Client: What should I know about this nanobody and its target, a PDZ domain-containing protein from Rhabditomorpha?

Target: MERVTVRMARSDRRTPWGFGVTEAPDGAVLIVNVIGGSLADRAGLRNGDVVDKLEDLDNLDINAVDRLLVTAHEKIELIVTRFVLTGNGKKWQKLPRKP

Starting nanobody, numbered sequentially: DVQLVESGGGVVQPGGSLRLSCVASGYSILALFVGWYRQAPGKEREKVAHIITPDRINYADSAKGRFTISRDESKNTVYLQMNSLRPEDTAAYYCRAFNRLTLQYYWGQGTLVTVSS

This is the structural model for those sequences.
Amino acid sequence: MERVTVRMARSDRRTPWGFGVTEAPDGAVLIVNVIGGSLADRAGLRNGDVVDKLEDLDNLDINAVDRLLVTAHEKIELIVTRFVLTGNGKKWQKLPRKP
Amino acid sequence: DVQLVESGGGVVQPGGSLRLSCVASGYSILALFVGWYRQAPGKEREKVAHIITPDRINYADSAKGRFTISRDESKNTVYLQMNSLRPEDTAAYYCRAFNRLTLQYYWGQGTLVTVSS
Repeated sequence: MERVTVRMARSDRRTPWGFGVTEAPDGAVLIVNVIGGSLADRAGLRNGDVVDKLEDLDNLDINAVDRLLVTAHEKIELIVTRFVLTGNGKKWQKLPRKP
Repeated sequence: DVQLVESGGGVVQPGGSLRLSCVASGYSILALFVGWYRQAPGKEREKVAHIITPDRINYADSAKGRFTISRDESKNTVYLQMNSLRPEDTAAYYCRAFNRLTLQYYWGQGTLVTVSS
């Protein structure tokens, strides 16, 4: 697993970031529904990322994440934990991606 | 599909130790949020321990200081080391996986732990 810093900016607060969030076990917040070509996609956000920090705040539940995203203006920064395949071990081969 | 197989249960005396194993197939355990649950006779299933990320491990209050959850990527296995066992720890222990990409939950069939003199 690795930690990834994701930054995105928009010129108009009405422009959607292009991702959603959902709750996971123990109140963890997951990134879902990253729209291809969106600000989120181009900034490197990926489905299944675990939100560790948003706007330098940690220990966020889904309600806190939602509030921060609603109040965000022109830019946001996330730190997420992402699963990545490691070189010499087993490969991730059966993870379904959307067709 | 994710398949989970628990092992390592048995009968131990109070103060004893056991290590439970949960072997996953179908996905890497790094793509899964894995946890241990238990259910004593006549009680609801309850969380024991979860690994969300390497830095985010959560224990139930009843497990803190006695139980340790860990994983071995090379064996695609999650462990529960249980020390200082008490009769109140007697339960069926279940491994559960949550696939963070498909949002699906999977349960193992369980392994029985009995703590008695």

Consultant: All structures and binding effects here are computed, not measured. The binder's Phe33 and Phe98 cover the target's Ala24, Pro25 and Leu30. Target Asp26 forms a salt bridge with framework Lys47 and hydrogen bonds with CDR2's His50 and Asn58. CDR1 also reaches target Phe83 and Trp92, while CDR3's Leu103 rests on target Thr22 and Val32.

Client: What happens with N58L, at one of those hydrogen bonds to target Asp26?

Consultant: It is predicted to diminish binding sharply, and no reliable pose emerges. Leucine cannot hydrogen-bond through its side chain, so the carboxylate probably loses a partner.

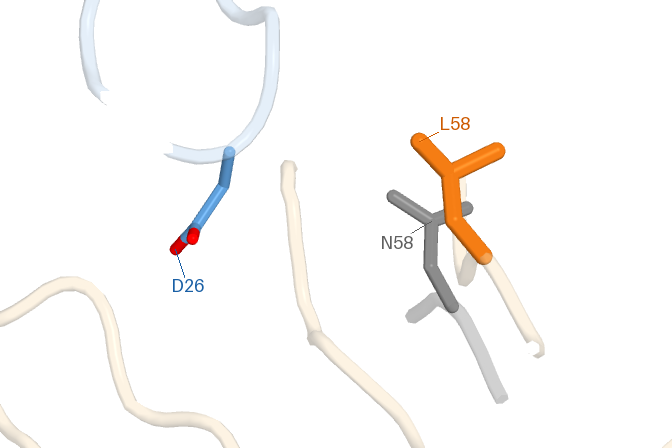
N58L beside target Asp26, with the old side chain gray, the new one orange and the target blue. Only one of the repeated predictions is pictured each time, with dashes for its possible hydrogen bonds; the description keeps to bonds found in a majority of the models.

Client: And F33I/V34M/P54D? Binder Phe33 covers target Ala24, Pro25, Leu30 and Val50, Val34 has no steady contact, and Pro54 meets target Met1.

Consultant: This variant is predicted to bind better and becomes the incumbent. Ile33 touches only target Pro25, Met34 makes no steady contact, and Asp54 still meets Met1. Binder Arg100 gains a hydrogen bond to target Thr81's backbone, while binder Leu30 loosens from Phe83. A smaller residue at 33 may let CDR3 settle, but no single mutation can take the credit.

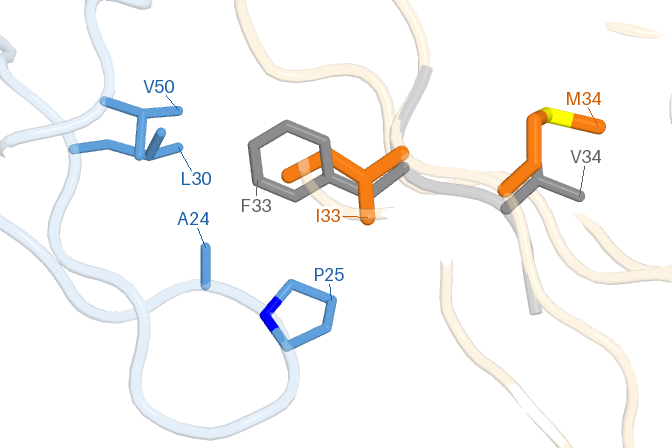
F33I/V34M with target Ala24, Pro25, Leu30 and Val50.

Client: How about G26W/I33F/R100N? Binder Gly26 grazes target Trp92 and Gln93, and Ile33 touches Pro25. Arg100 lies against target Leu30 and Phe83, bonding to the Gly48 and Thr81 backbones.

Consultant: It is predicted to bind much worse. The pose shifts, bringing Trp26 onto target Leu95 and Phe33 onto target Ala24, Leu30, Val50 and Phe83. Asn100 keeps only the Leu30 and Gly48 contacts, and binder Lys47 and His50 lose their bonds to target Asp26. The added hydrophobic contact apparently cannot replace those polar anchors.

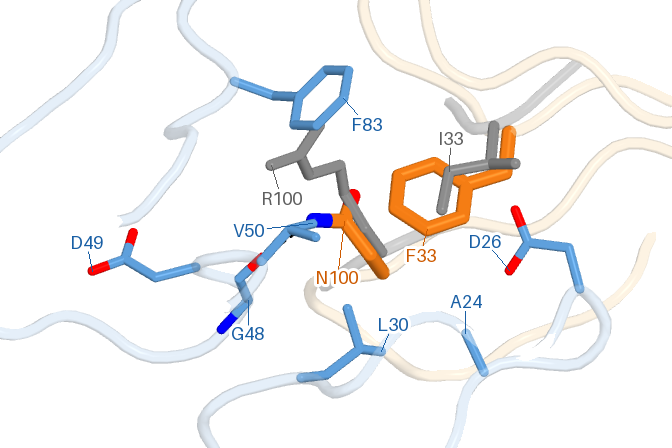
R100N/I33F among target Ala24, Asp26, Leu30, Gly48, Val50 and Phe83.

Client: What about L30M/I33H/R56V? Binder Leu30 skims target Met1, Phe83 and Val84, Ile33 meets Pro25, and Arg56 rests on target Ala28.

Consultant: The mutations are predicted to impair binding severely, leaving the pose uncertain. Polar histidine may suit the proline poorly, or valine may be too short to replace arginine.

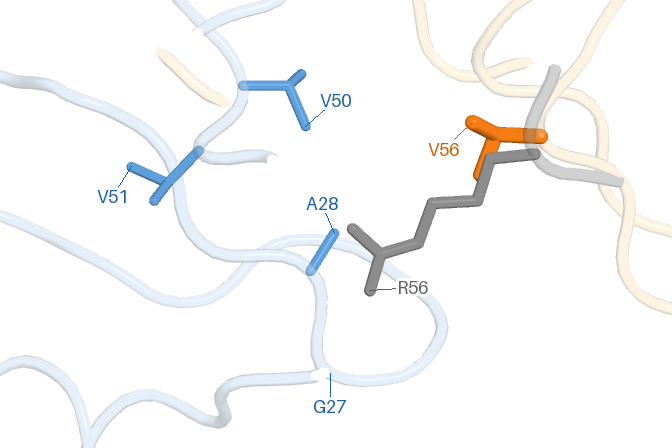
R56V laid onto the earlier design's pose, near target Gly27, Ala28, Val50 and Val51.

Client: In Y27W/L103R/Y105V, binder Tyr27 starts on target Pro96, Leu103 on Thr22 and Val32, and Tyr105 just within reach of Pro25. What follows?

Consultant: The variant is predicted to bind far worse, with no dependable pose. Placing a charge against target Val32 is one plausible cost, and removing the binder's ring at 105 is another.

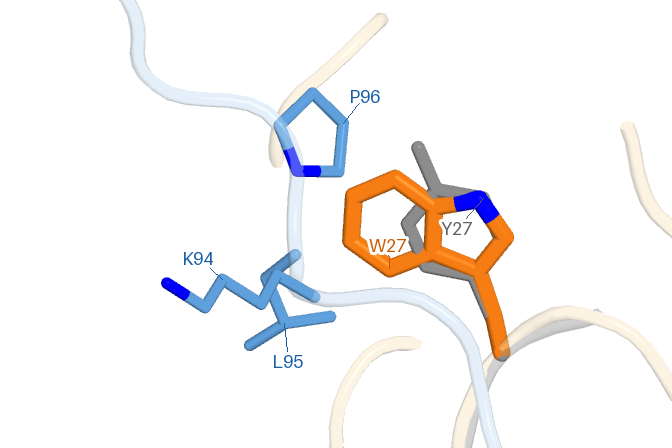
Y27W laid onto the earlier design's pose, near target Lys94, Leu95 and Pro96.

Client: And I52F, where the binder's isoleucine sits against target Pro25 and Asp26?

Consultant: It is predicted to diminish binding greatly. The pose is unresolved, but a broad, rigid ring may fit this spot less well than isoleucine.

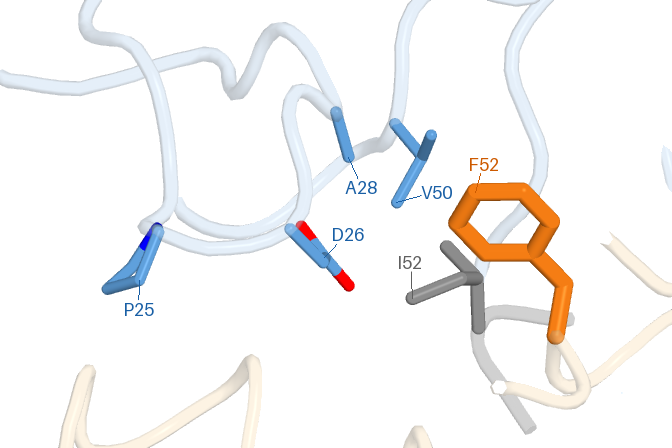
I52F with target Pro25, Asp26, Ala28 and Val50.

Client: What of Y27L/S28G/Y105F? Binder Tyr27 touches target Pro96, Ser28 brushes Leu85 and Trp92, and Tyr105 brushes Pro25.

Consultant: This one is predicted to bind much worse and has no trustworthy pose. Glycine may loosen CDR1, though such light contacts hardly explain the drop.

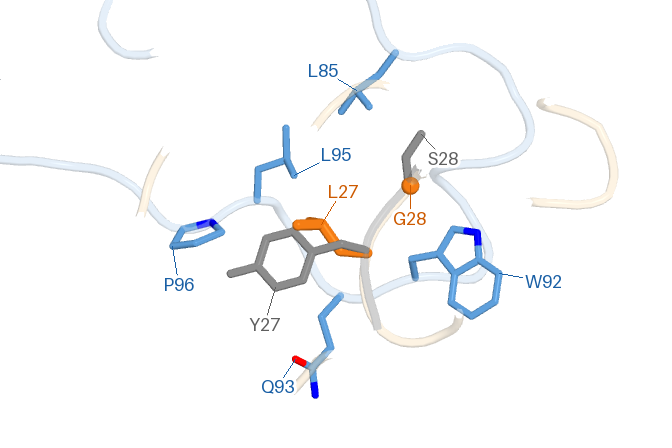
Y27L/S28G laid onto the earlier design's pose, near target Leu85, Trp92, Gln93, Leu95 and Pro96.

Client: How does R100V/L101D/T102E fare? Binder Arg100 holds its two backbone bonds, Leu101 lies on target Asn47 and Phe83, and Thr102 has no steady partner.

Consultant: It is predicted to impair binding heavily, and no clear pose forms. Valine cannot make arginine's side-chain hydrogen bonds, and aspartate is probably a poor neighbor for target Phe83.

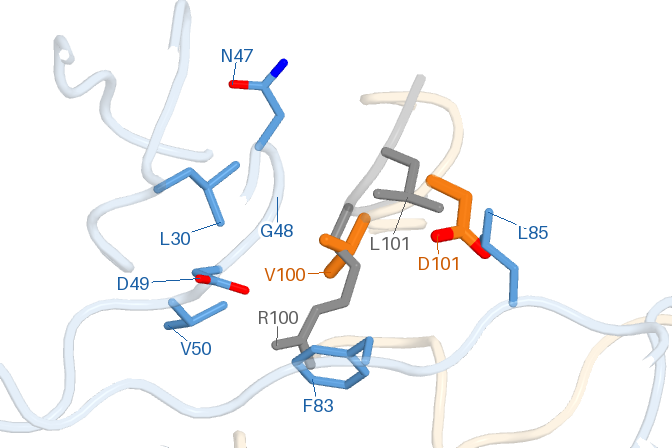
R100V/L101D near target Leu30, Asn47, Gly48, Asp49, Val50 and Phe83.

Client: And Y105D alone, where the binder's tyrosine only grazes target Pro25?

Consultant: It is predicted to bind far worse, without a reliable pose. That faint contact explains little. The tyrosine may support CDR3's shape, or the new charge may be unwelcome near target Asp26.

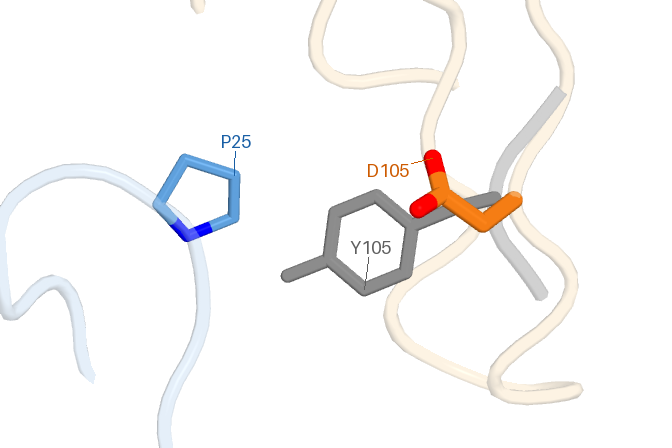
Y105D laid onto the earlier design's pose, beside target Pro25.

Client: What about L30F/I33M/D54S? Binder Leu30 is loosely against target Phe83, Ile33 is on Pro25, and Asp54 is on Met1.

Consultant: It is predicted to leave binding about the same, so the incumbent stays. In a shifted pose, Phe30 meets target Phe83, Met33 covers Ala24 and Pro25, and Ser54 only skims Met1. Binder Arg56 gains a salt bridge to target Asp52, but His50 loses its bond to Asp26, and binder Ile52 moves from Pro25 and Asp26 to Ala28. Gains and losses seem to cancel.

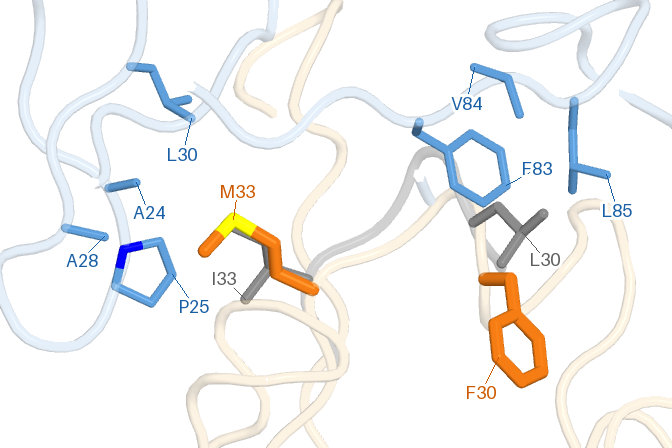
I33M/L30F with target Ala24, Pro25, Ala28, Leu30 and Phe83.

Client: And L32F/D54E/Q104E? Of those binder residues, only Asp54 has a steady contact, with target Met1.

Consultant: The variant is predicted to diminish binding steeply, with the pose in doubt. The contacts offer no explanation, though altered loop shapes are possible.

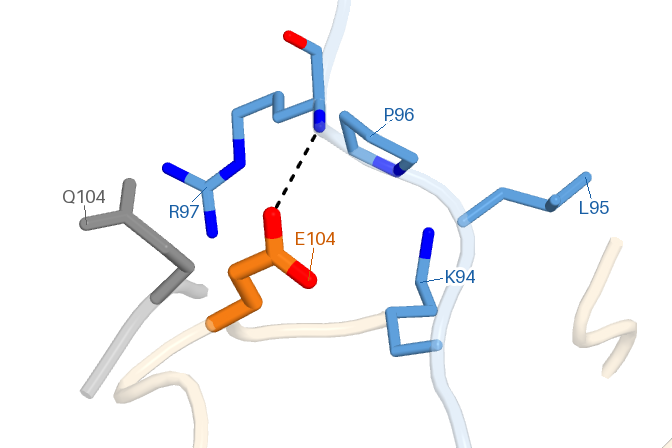
Q104E near target Lys94, Leu95, Pro96 and Arg97.

Client: What does R56N do, given the binder arginine's contact with target Ala28?

Consultant: It is predicted to bind much worse, and no convincing pose appears. Arginine's reach and positive charge may matter near the acidic target Asp52, although the incumbent shows no salt bridge there.

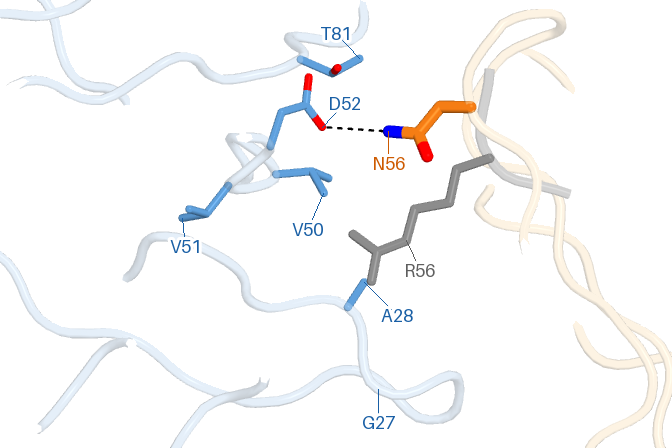
R56N near target Gly27, Ala28, Val50, Val51 and Asp52.

Client: How about I33V/R100A/Y105S? Binder Ile33 and Tyr105 border target Pro25, while Arg100 bonds to Gly48 and Thr81.

Consultant: Together they are predicted to impair binding severely, with no settled pose. Every side chain shrinks, probably giving up both packing and hydrogen bonds.

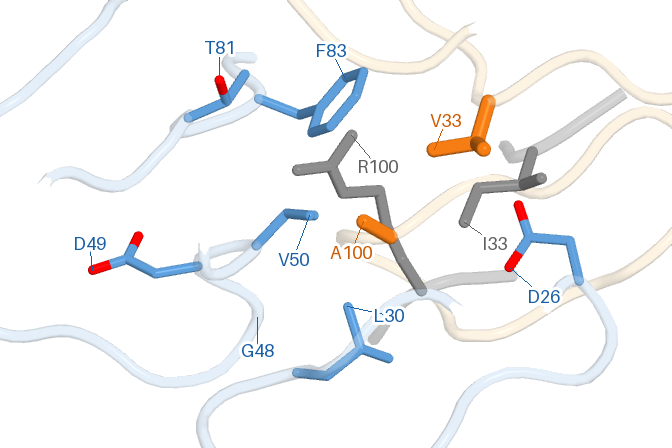
R100A/I33V near target Asp26, Leu30, Gly48, Val50, Thr81 and Phe83.

Client: And M34V/D54E/N58D? Binder Met34 lacks a steady contact, Asp54 touches target Met1, and Asn58 bonds to Asp26.

Consultant: It is predicted to bind far worse, and its pose is uncertain. Asp58 would face the target's carboxylate with a like charge and no donor. That fits the N58L result, although the other mutations may contribute.

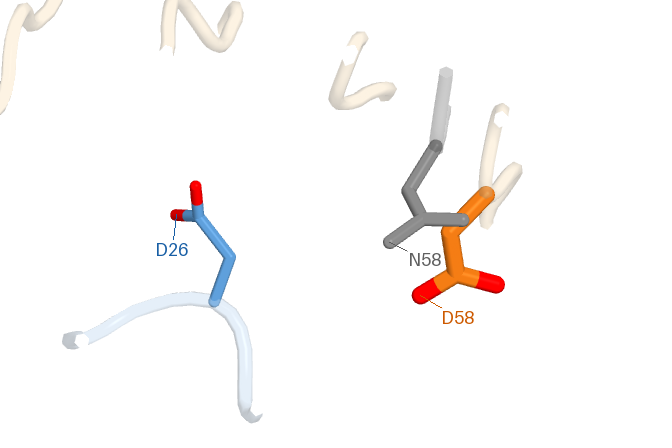
N58D beside target Asp26.

Client: What about Y27W/D54G/R100S, where the binder residues touch target Pro96, Met1 and the patch around Phe83, respectively?

Consultant: The variant is predicted to diminish binding greatly and lacks a credible pose. Serine is probably too short to bridge the target's Gly48 and Thr81 backbones, but its effect is not isolated.

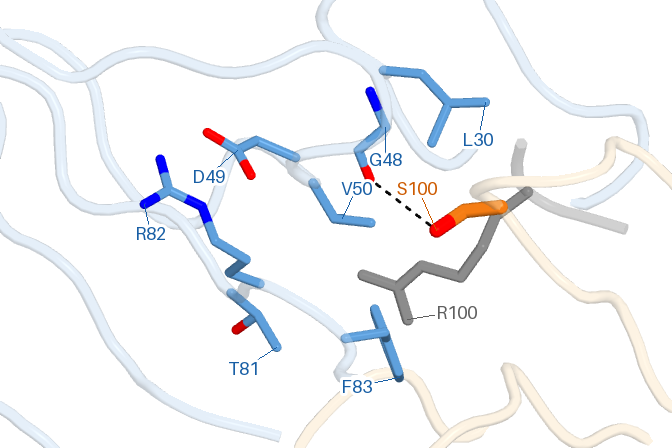
R100S near target Leu30, Gly48, Val50, Thr81 and Phe83.

Client: And I33F/I52F/D54P? Both binder isoleucines touch target Pro25, Ile52 also meets Asp26, and Asp54 meets Met1.

Consultant: It is predicted to bind much worse. Phe33 covers target Ala24, Pro25 and Ala28, Phe52 moves to Val50, and Pro54 has no steady contact. Binder Arg56 gains a salt bridge to target Asp52, but Thr53 leaves Val50 and Thr81. The rings may push CDR2 out of place, consistent with I52F alone.

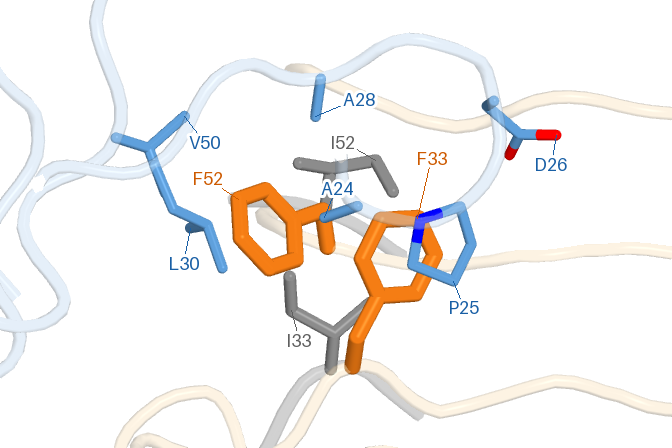
I52F/I33F with target Ala24, Pro25, Asp26, Ala28, Leu30 and Val50.

Client: What happens with H50N, where the binder's histidine hydrogen-bonds to target Asp26?

Consultant: It is predicted to boost binding, making this variant the incumbent. Asn50 keeps the hydrogen bond, while binder Lys47 now packs against target Asp26, Thr53 against Met1, and Arg96 against Pro25. The smaller donor probably lets the surfaces close in.

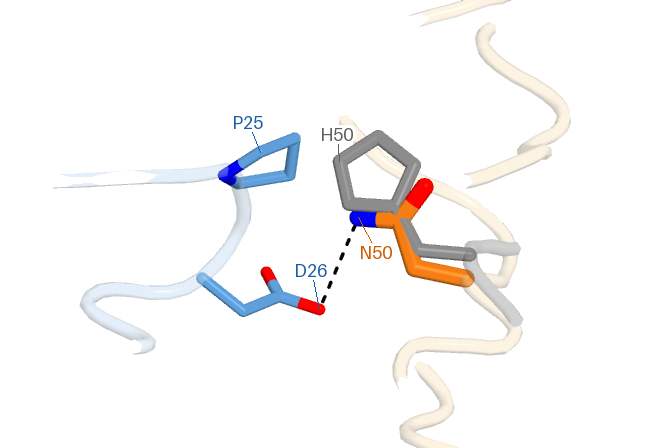
H50N with target Pro25 and Asp26.

Client: And I33F/D54E/R56N on that incumbent? Binder Ile33 touches target Pro25, Asp54 touches Met1, and Arg56 now just skims Ala28, Val50 and Val51.

Consultant: It is predicted to impair binding heavily, with no reliable pose. R56N alone has a similar predicted effect on the previous incumbent, so the other mutations need not be responsible.

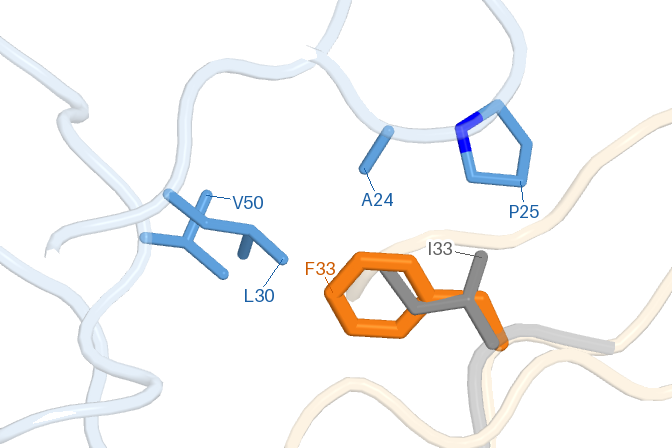
I33F near target Ala24, Pro25, Leu30 and Val50.

Client: Which design comes out best overall?

Consultant: The one carrying F33I/V34M/H50N/P54D. It is predicted to bind far better than the start, with a confidently modelled interface.

Final sequence: DVQLVESGGGVVQPGGSLRLSCVASGYSILALIMGWYRQAPGKEREKVANIITDDRINYADSAKGRFTISRDESKNTVYLQMNSLRPEDTAAYYCRAFNRLTLQYYWGQGTLVTVSS

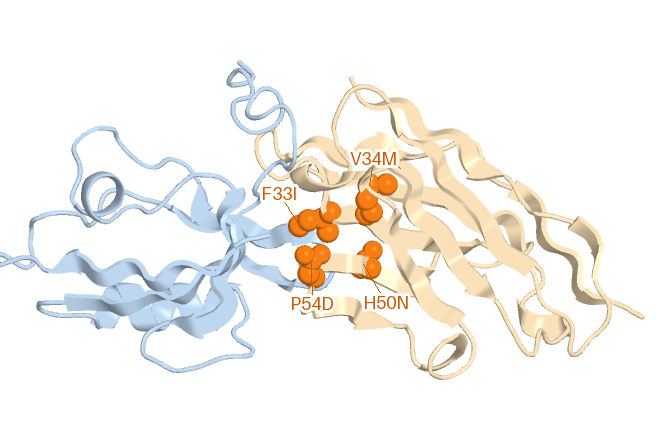
The final complex, with the target pale blue, the binder pale orange and the side chains that differ from the start as orange spheres.

Client: So what does this target want from a binder?

Consultant: The predictions favor surrounding target Asp26 with a positive charge and compact hydrogen-bond donors, here Lys47, Asn50 and Asn58. Around target Pro25 they favor binder Ile52, Phe98 and Tyr105, with a medium-sized hydrophobic residue at 33. Binder Arg100 supplies a long donor that reaches the target's Gly48 and Thr81 backbones, and Leu103 covers target Thr22 and Val32, though neither is changed in isolation. Binder Arg56 also appears worth keeping despite its light contact.

They disfavor leucine at binder position 58, phenylalanine at 52, asparagine at 56 and aspartate at 105. Less certainly, because other mutations accompany them, they also disfavor an acid at 58 and shorter side chains at 100.